Edits to a nanobody designed against barrier-to-autointegration factor-like protein

The target is the barrier-to-autointegration factor-like protein of Heterocephalus glaber.

Target sequence: MVTLGGPGGTKDMEPMSPGLRAFLSEPMGEKDVCWVDGVSRELAVNLVAKGFSKAYILLGQFLLMHKDEDEFQKWLIDCCGATECEARRSTTCLKEWCTCFL

Starting nanobody, numbered sequentially along the chain: QVKLEESGGGSVQTGGSLRLTCAASGRTSSIFFVGWFRQAPGKEREFVSGILWENGNTGYADSVKGRFTISRDNAKNTVDLQMNSLKPEDTAIYYCAAFGFSYDDGRYSIYIYWGQGTQVTVSS

The two are predicted to dock like this:
């Protein structure tokens, strides 16, 4: 993996997960919700059951919560059955997408 | 192309009500989210309320919950914001924003379309 820093005195950055990199590498389009990094098969089933079949629909929910990361993560856990890891990763994925494309 | 037009702004006293309307025209079939945002003088634009087209879910900023209600009319392509129990801190220019898909050069992109804004002034 290529690091983002140089030798000596540089700031180390955690590598972007492959799923996050993939999601950010192309337009969101009509991708299914499972393309959002951090959304497991099991979480995707729950999300689809609640009407969040597409990535852009889940993005819309994040926007409804005014991009409040804590509120969105809590909603994913409490209402959609996400693990803490899934909630954190998927929230980061949508946040980074907004930074890159909005 | 989507065009948005806000209406319903004005001046009211504290405790009063106003109803804002956002009317969308053009290629509205690509819209998936409509939100109201506001900007007071010297402040950053902030989210007020939104509605998700696919499932009808709504959201509100904490400062307006219980006082504001967002609704839509799919036949008219309008989104309304009913603002009750208005306070001086609600004074701002209110903007409607629609998030939609645009297909260009073989790529889907998400664009934000903004209205011109409507002034809401709440006096003591």
């Amino acid at each position: 993996m290529v690091t983002l820093g140089g030798p000596g005195g540089t700031k180390d950055m955690e590598p972007m997960s492959p799923g996050l990199r993939a999601f950010l590498s192309e337009p969101m389009g009509e991708k299914d919700v499972c393309w959002v990094d951090g959304v497991s098969r099991e979480l995707a089933v729950n999300l689809v059951a609640k009407g969040f079949s597409k990535a852009y629909i889940l993005l819309g929910q994040f926007l409804l919560m005014h991009k409040d990361e804590d509120e969105f993560q809590k909603w994913l856990i409490d209402c959609c059955g996400a693990t803490e890891c899934e909630a954190r990763r998927s929230t980061t994925c949508l946040k980074e997408w907004c930074t890159c494309f909005l | 192309q989507v065009k948005l037009e806000e209406s319903g702004g004005g001046s009211v006293q504290t405790g009063g009500s106003l109803r804002l309307t956002c009317a969308a025209s053009g290629r509205t079939s690509s819209i998936f989210f409509v939100g109201w945002f506001r900007q007071a003088p010297g402040k950053e634009r902030e989210f007020v309320s939104g509605i998700l087209w696919e499932n009808g879910n709504t959201g509100y900023a904490d400062s307006v919950k219980g006082r504001f209600t967002i609704s839509r009319d799919n036949a008219k392509n309008t989104v309304d914001l009913q603002m009750n129990s208005l306070k001086p801190e609600d004074t701002a220019i209110y903007y409607c924003a629609a998030f939609g898909f645009s297909y260009d050069d073989g790529r889907y992109s998400i664009y934000i379309y903004w209205g011109q804004g409507t002034q809401v002034t709440v006096s003591s």

Every structure and binding effect described here is predicted by computation rather than measured.

The first step changes Leu52 to Lys in the binder's CDR2, and the variant is predicted to bind worse than the starting design. Leucine lies against Gly60 and Leu64 on a target helix, a nonpolar patch that probably offers little compensation for burying a charge. The variant cannot be placed reliably on the target. The starting design remains the parent sequence, meaning the best design so far, on which each step is made.

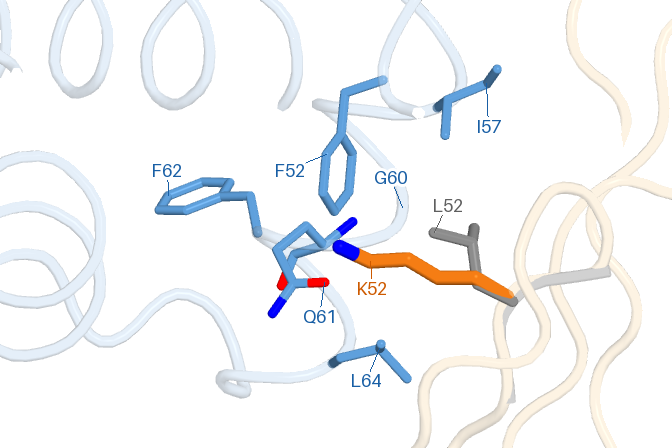
Leu52 to Lys, overlaid on the parent's pose near target Gly60 and Leu64, with the old side chain gray, the new one orange and target residues blue. Each close-up shows one of several predicted models, with close polar atoms joined by dashes; only those that persist from model to model count as bonds in the text.

Consider Tyr108 to Trp, in CDR3. Relative to the parent sequence, predicted affinity is about the same. Tyrosine grazes target Pro27 and Gly29, whereas tryptophan rests against Gly29. The larger ring brings no evident benefit at this loop and is not retained.

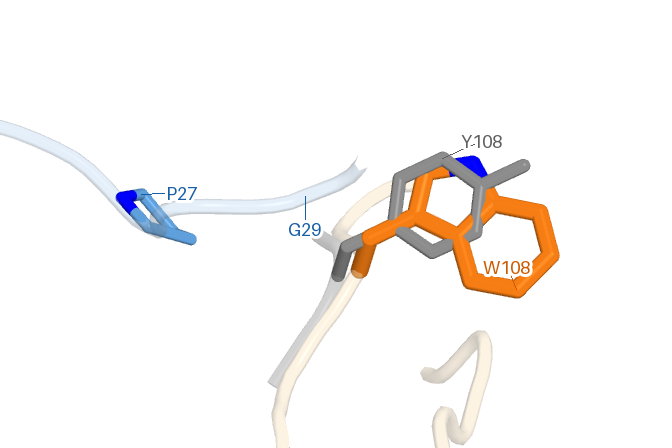
Tyr108 to Trp, beside target Pro27 and Gly29.

Following Phe33 to Tyr in CDR1 and Ile51 to Met in CDR2, the target is predicted to be bound less well. In the parent, Phe33 meets target Leu63 and Leu64, while Ile51 only brushes Leu64. A hydroxyl may be unwelcome among these leucines, but the variant has no dependable pose and the edits cannot be separated. Both are dropped.

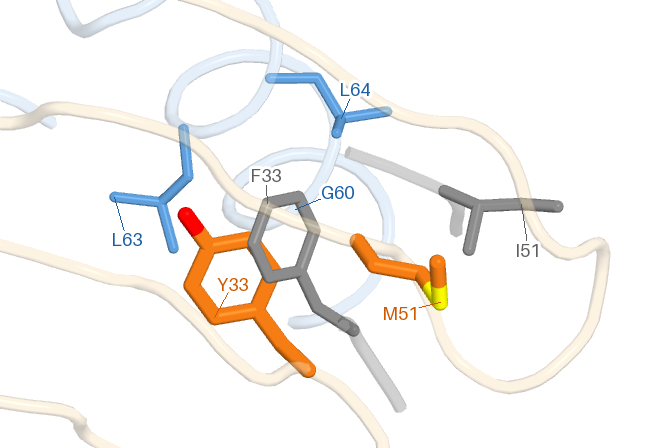
Phe33 to Tyr and Ile51 to Met, with target Gly60, Leu63 and Leu64.

After Leu52 to Tyr and the CDR3 edits Phe101 to Val, Arg107 to Lys and Tyr108 to Thr, the binder is expected to bind less tightly. Its new contacts are uncertain. Tyrosine may crowd target Gly60 and Leu64, and valine may be too short to replace a ring lying on target Gly29 and Tyr56. Arg107 contacts target Pro27, and Tyr108 skims the same loop, so any of the edits could contribute. None is kept.

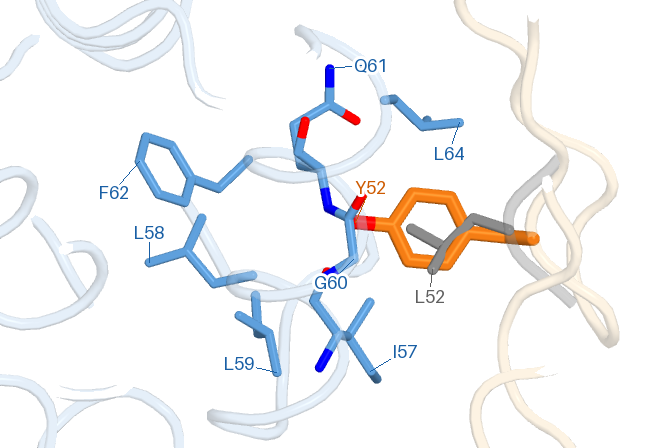
Leu52 to Tyr, overlaid on the parent's pose near target Ile57, Gly60, Gln61 and Leu64.

The variant combining Asn55 to Phe in CDR2 with Phe99 to Tyr in CDR3 is predicted to bind better, and it becomes the parent sequence. Asn55 hardly reaches target Phe52, whereas Phe55 settles against target Ile57, a suitable partner for a nonpolar ring. Tyr99 preserves the packing on target Leu63 and Leu102. Elsewhere, binder Ile110 exchanges target Met28 for Leu102, binder Glu54 leaves target Ile57, and binder Phe101 leaves target Gly29. This step does not isolate either edit.

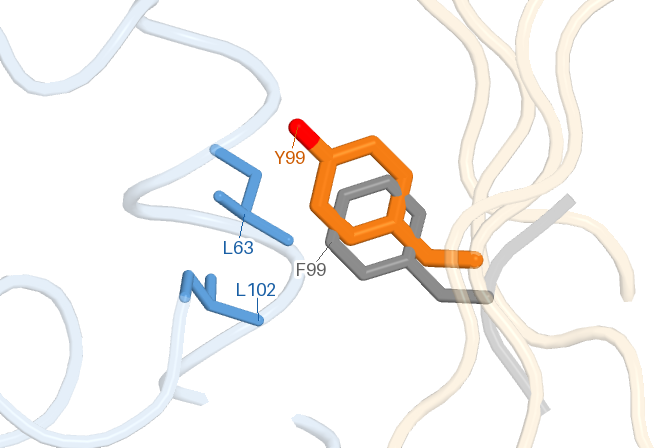
Phe99 to Tyr, with target Leu63 and Leu102.

The next edit is Leu52 to Glu. Predicted affinity falls far below that of the parent sequence, and the edit is discarded. No reliable pose emerges, but as with lysine, the likely cost is replacing a well-fitting hydrophobic group with a charge over target Gly60 and Leu64.

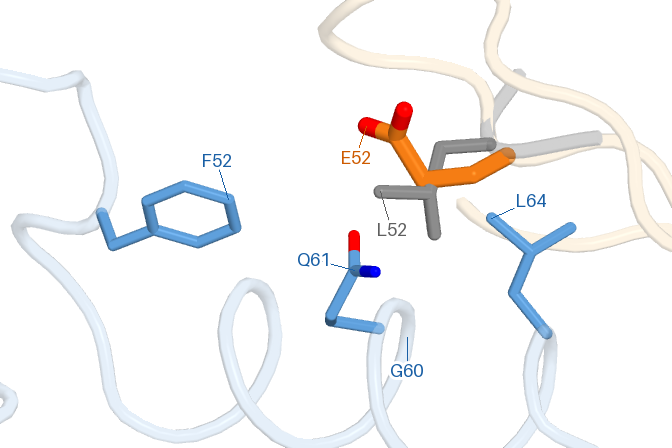
Leu52 to Glu, with target Phe52, Gly60, Gln61 and Leu64.

With Arg107 changed to Ile, the target is predicted to be bound about as well as before. Arginine lies along target Pro27, while the shorter isoleucine scarcely reaches it, suggesting that this contact contributes little. The parent keeps arginine.

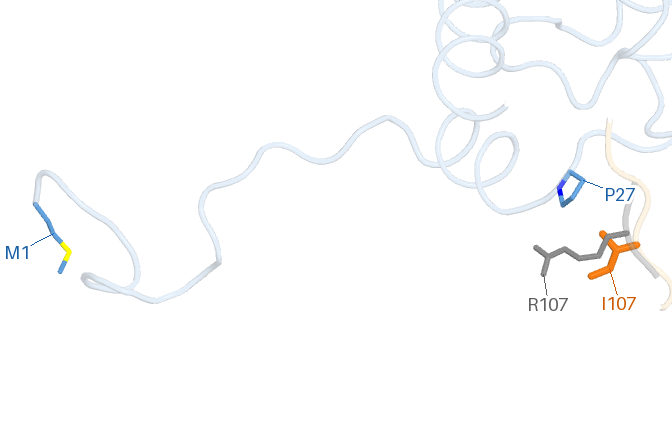
Arg107 to Ile, with target Met1 and Pro27.

Following Tyr108 to Lys, the binder is predicted to bind far more tightly, and the edit is carried forward. In the parent, the tyrosine rests on target Gly29 and Glu30. Lysine stays against Glu30 and adds a salt bridge to its carboxylate, which plausibly explains the gain. Binder Phe101 also recovers target Gly29, and binder Ile110 returns from target Leu102 to Met28.

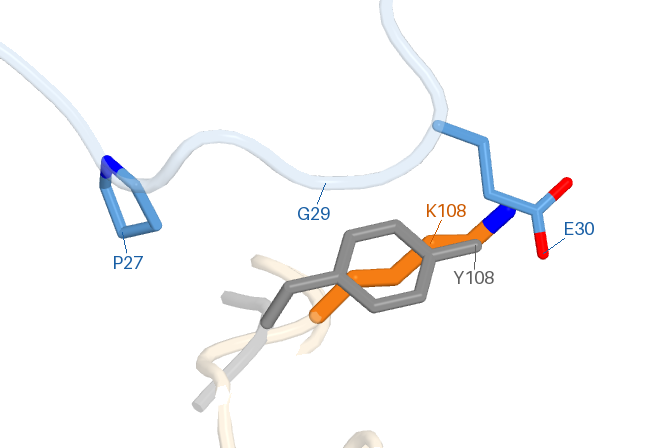
Tyr108 to Lys, with target Pro27, Gly29 and Glu30.

A variant carrying Thr58 to Asn, Gly59 to Met, Tyr99 to Trp and Arg107 to Met is computed to bind far worse and is set aside. In the parent, the CDR2 residues Thr58 and Gly59 lightly touch target Leu64, Tyr99 sits against target Leu63 and Leu102, and Arg107 meets target Pro27. Added bulk at binder position 59 or 99 may spoil the fit, although without a trustworthy pose the cause stays open.

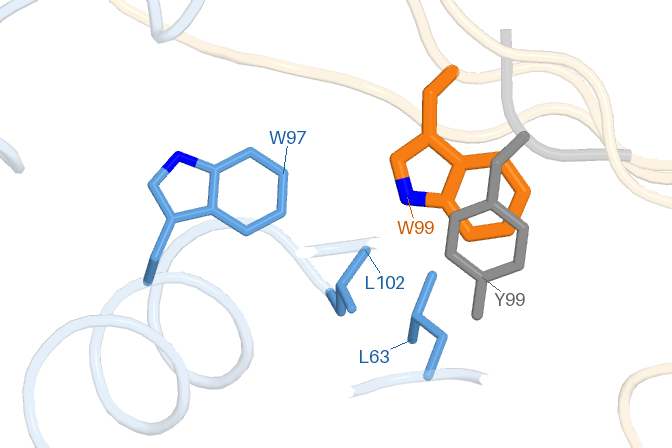
Tyr99 to Trp, with target Leu63, Trp97 and Leu102.

Consider Asn57 to Ile, in CDR2. Modelled affinity is greatly lowered, so asparagine stays. In the parent it makes only glancing contact with target Phe52, Gln61 and Leu64. Isoleucine packs against Leu64, and binder Lys108 gains target Gly29, so the contacts do not explain the loss. Asn57 does hydrogen-bond to target Gln61 in the starting design, which hints at a preference for a polar group here.

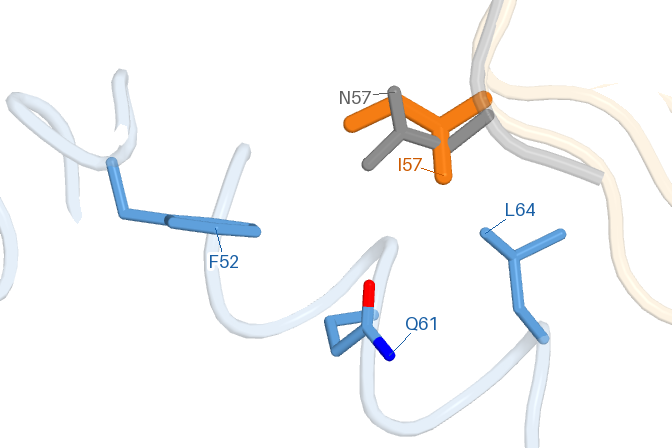
Asn57 to Ile, with target Phe52, Gln61 and Leu64.

Following Leu52 to Met, the target is expected to be bound about as well as by the parent sequence. Methionine keeps the contacts with target Gly60 and Leu64 and also reaches Ile57. Set beside the lysine, glutamate and tyrosine variants, this suggests that the site suits a nonpolar chain of moderate size. Leucine is retained.

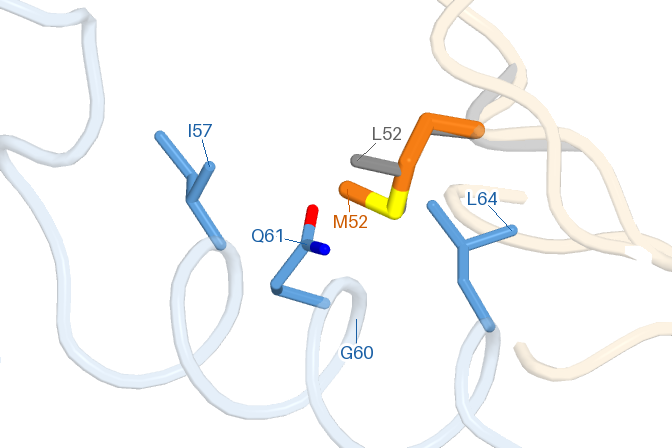
Leu52 to Met, with target Ile57, Gly60, Gln61 and Leu64.

After Phe55 to Tyr, Asn57 to Thr and Thr58 to Gly in CDR2, with Ser109 to Arg in CDR3, the binder is predicted to bind far less tightly. Tyr55 stays on target Ile57 and adds a hydrogen bond to the backbone of target Gly51. Thr57 and Arg109 turn marginal contacts into packing on target Leu64 and Pro27, respectively, while binder position 58 still only skims Leu64. These contacts do not account for the loss, though this is another setback involving replacement of Asn57. The parent is unchanged.

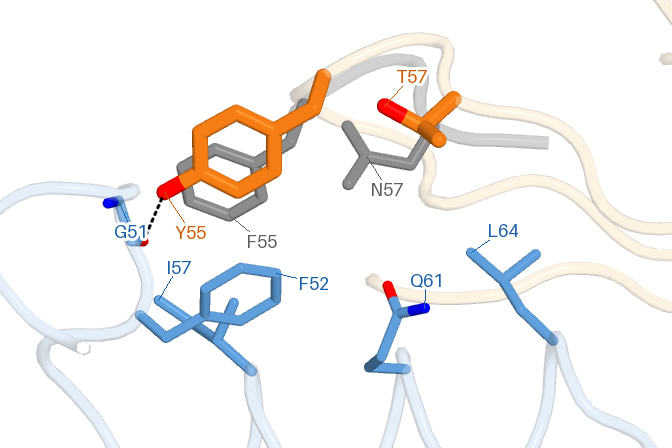
Phe55 to Tyr and Asn57 to Thr, with target Gly51, Ile57, Gln61 and Leu64.

The Arg107 to Leu variant is predicted to bind about the same as the parent and is not adopted. Both side chains lie against target Pro27. As with isoleucine, the result suggests that arginine's charged group is dispensable here.

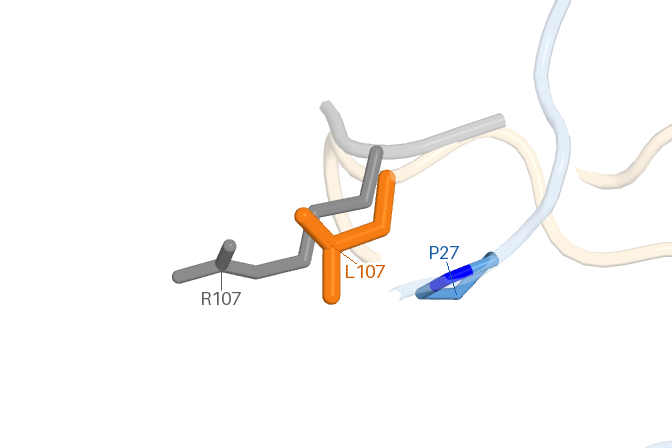
Arg107 to Leu, beside target Pro27.

The next step pairs Phe33 to Asn with Gly59 to Ser. Computed affinity is much lower, and neither edit is kept. The variant's placement is uncertain, but a small polar amide is unlikely to cover target Leu63 and Leu64 as the phenyl ring does. Adding a side chain at binder Gly59, on the fringe of target Leu64, may also contribute.

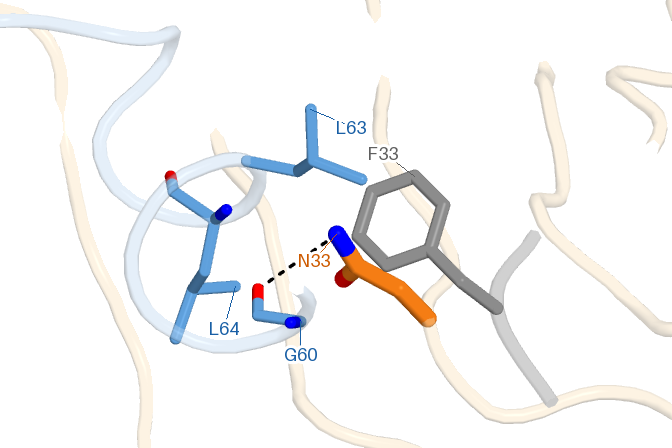
Phe33 to Asn, with target Gly60, Leu63 and Leu64.

Following Phe32 to Leu in CDR1 and Phe101 to Trp, the target is predicted to be bound far worse. Both parent rings lean on target Tyr56, with Phe32 also meeting target Leu59 and Phe101 meeting target Gly29. Removing one ring and enlarging the other may disrupt this aromatic cluster, but no reliable pose shows how. Both phenylalanines stay.

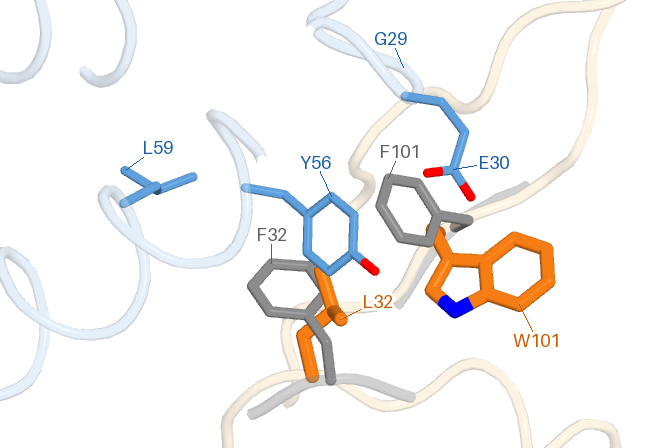
Phe101 to Trp and Phe32 to Leu, with target Gly29, Glu30, Tyr56 and Leu59.

With Lys108 to Tyr and Ile110 to Leu, both in CDR3, the binder is expected to hold the target far less tightly. The salt bridge to target Glu30 disappears, leaving tyrosine in faint contact with target Pro27 and Gly29. Leu110 keeps target Trp97 but trades Met28 for Leu102. Undoing the earlier lysine gain probably explains much of the decline, while the effect of Leu110 alone is unknown. Both edits are discarded.

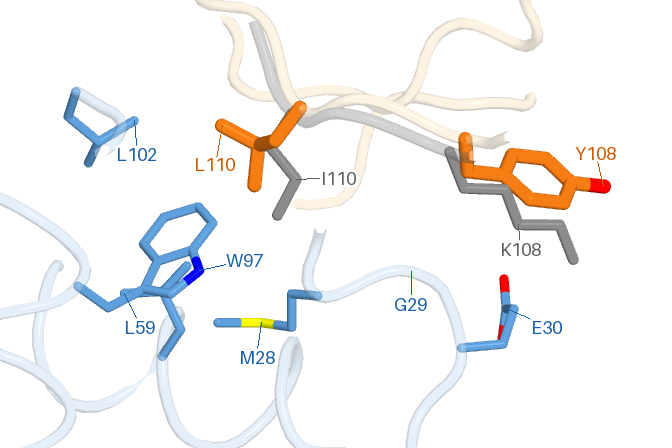
Ile110 to Leu and Lys108 to Tyr, with target Met28, Gly29, Glu30, Trp97 and Leu102.

The Phe101 to Tyr variant is predicted to bind far worse and is not retained. The ring still lies on target Gly29 and Tyr56, and tyrosine even adds a hydrogen bond to the Gly29 backbone, so the contacts offer no explanation. One possibility is that stripping water from the hydroxyl costs more than the bond returns.

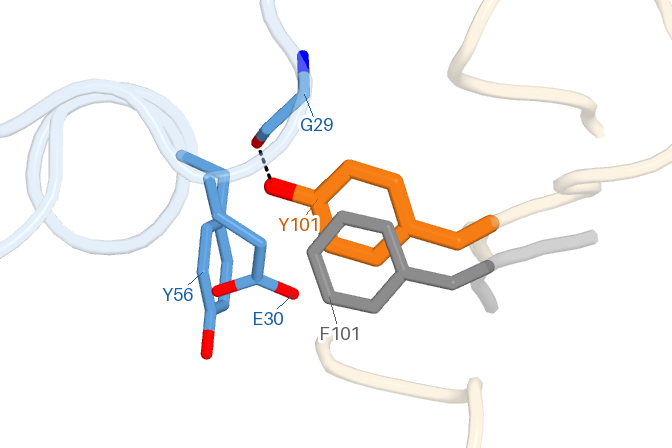
Phe101 to Tyr, with target Gly29, Glu30 and Tyr56.

Consider Phe55 to Asn together with the CDR3 edits Arg107 to Lys, Ser109 to Arg and Tyr111 to Lys. Relative to the parent sequence, predicted affinity is raised, and all are carried forward. Asn55 gives up target Ile57 and only brushes target Phe52, while binder Glu54 returns to Ile57. Lys107 keeps the contact with target Pro27, and Arg109 packs there too, where serine hardly reaches. Neither residue at binder position 111 makes a lasting contact, and binder Phe101 loses target Gly29. Extra positive charge near the target's Glu30 loop may help, but no single edit can be credited.

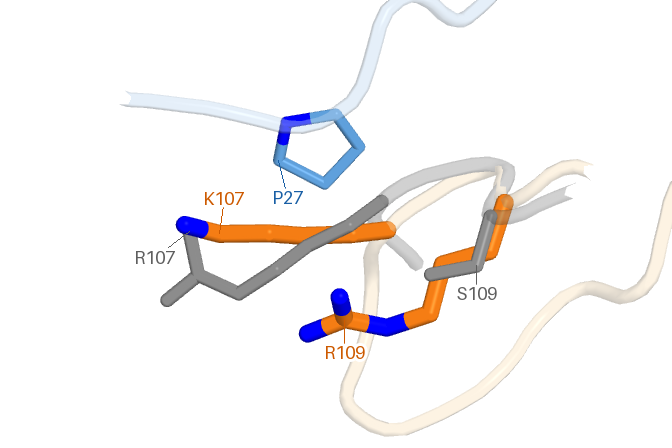
Arg107 to Lys and Ser109 to Arg, beside target Pro27.

This variant is the best design overall and is predicted to bind far better than the start, with a confidently modelled interface. Its net edits are Phe99 to Tyr, Arg107 to Lys, Tyr108 to Lys, Ser109 to Arg and Tyr111 to Lys.

Final nanobody: QVKLEESGGGSVQTGGSLRLTCAASGRTSSIFFVGWFRQAPGKEREFVSGILWENGNTGYADSVKGRFTISRDNAKNTVDLQMNSLKPEDTAIYYCAAYGFSYDDGKKRIKIYWGQGTQVTVSS

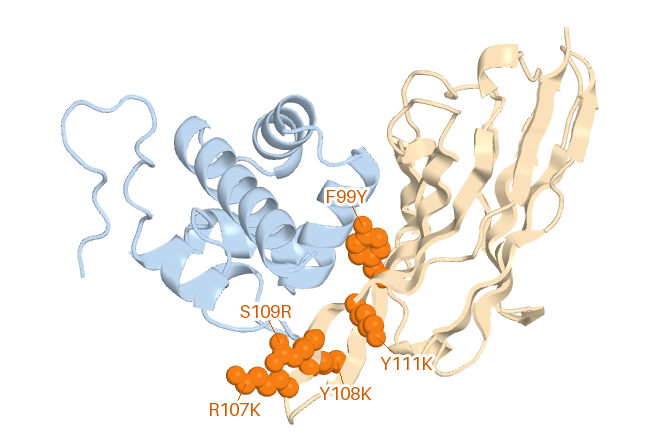
The final complex, with the target pale blue, the binder pale orange and side chains that differ from the start as orange spheres.

The predictions favor a binder that covers the target's nonpolar helical surface and offers a lysine at position 108 to target Glu30, the clearest gain from a single edit. The nonpolar surface is met by binder Phe33 on target Leu63 and Leu64, leucine or methionine at 52 on target Gly60 and Leu64, Tyr99 on target Leu63 and Leu102, and Phe32 and Phe101 on target Tyr56. Binder Ile110 covers target Met28 and Trp97, and the unedited Phe47 and Ile112 add further packing. Asparagine is favored at binder position 57, where it can hydrogen-bond to target Gln61. Binder position 107 tolerates several side chains, while basic residues at 109 and 111 are supported only as part of a combination. The predictions disfavor either charge at 52, isoleucine at 57 and tyrosine at 101, and, less certainly because the edits come in groups, more polar residues at 33 and tryptophan at 99 or 101. An added contact or hydrogen bond does not by itself signal better predicted binding.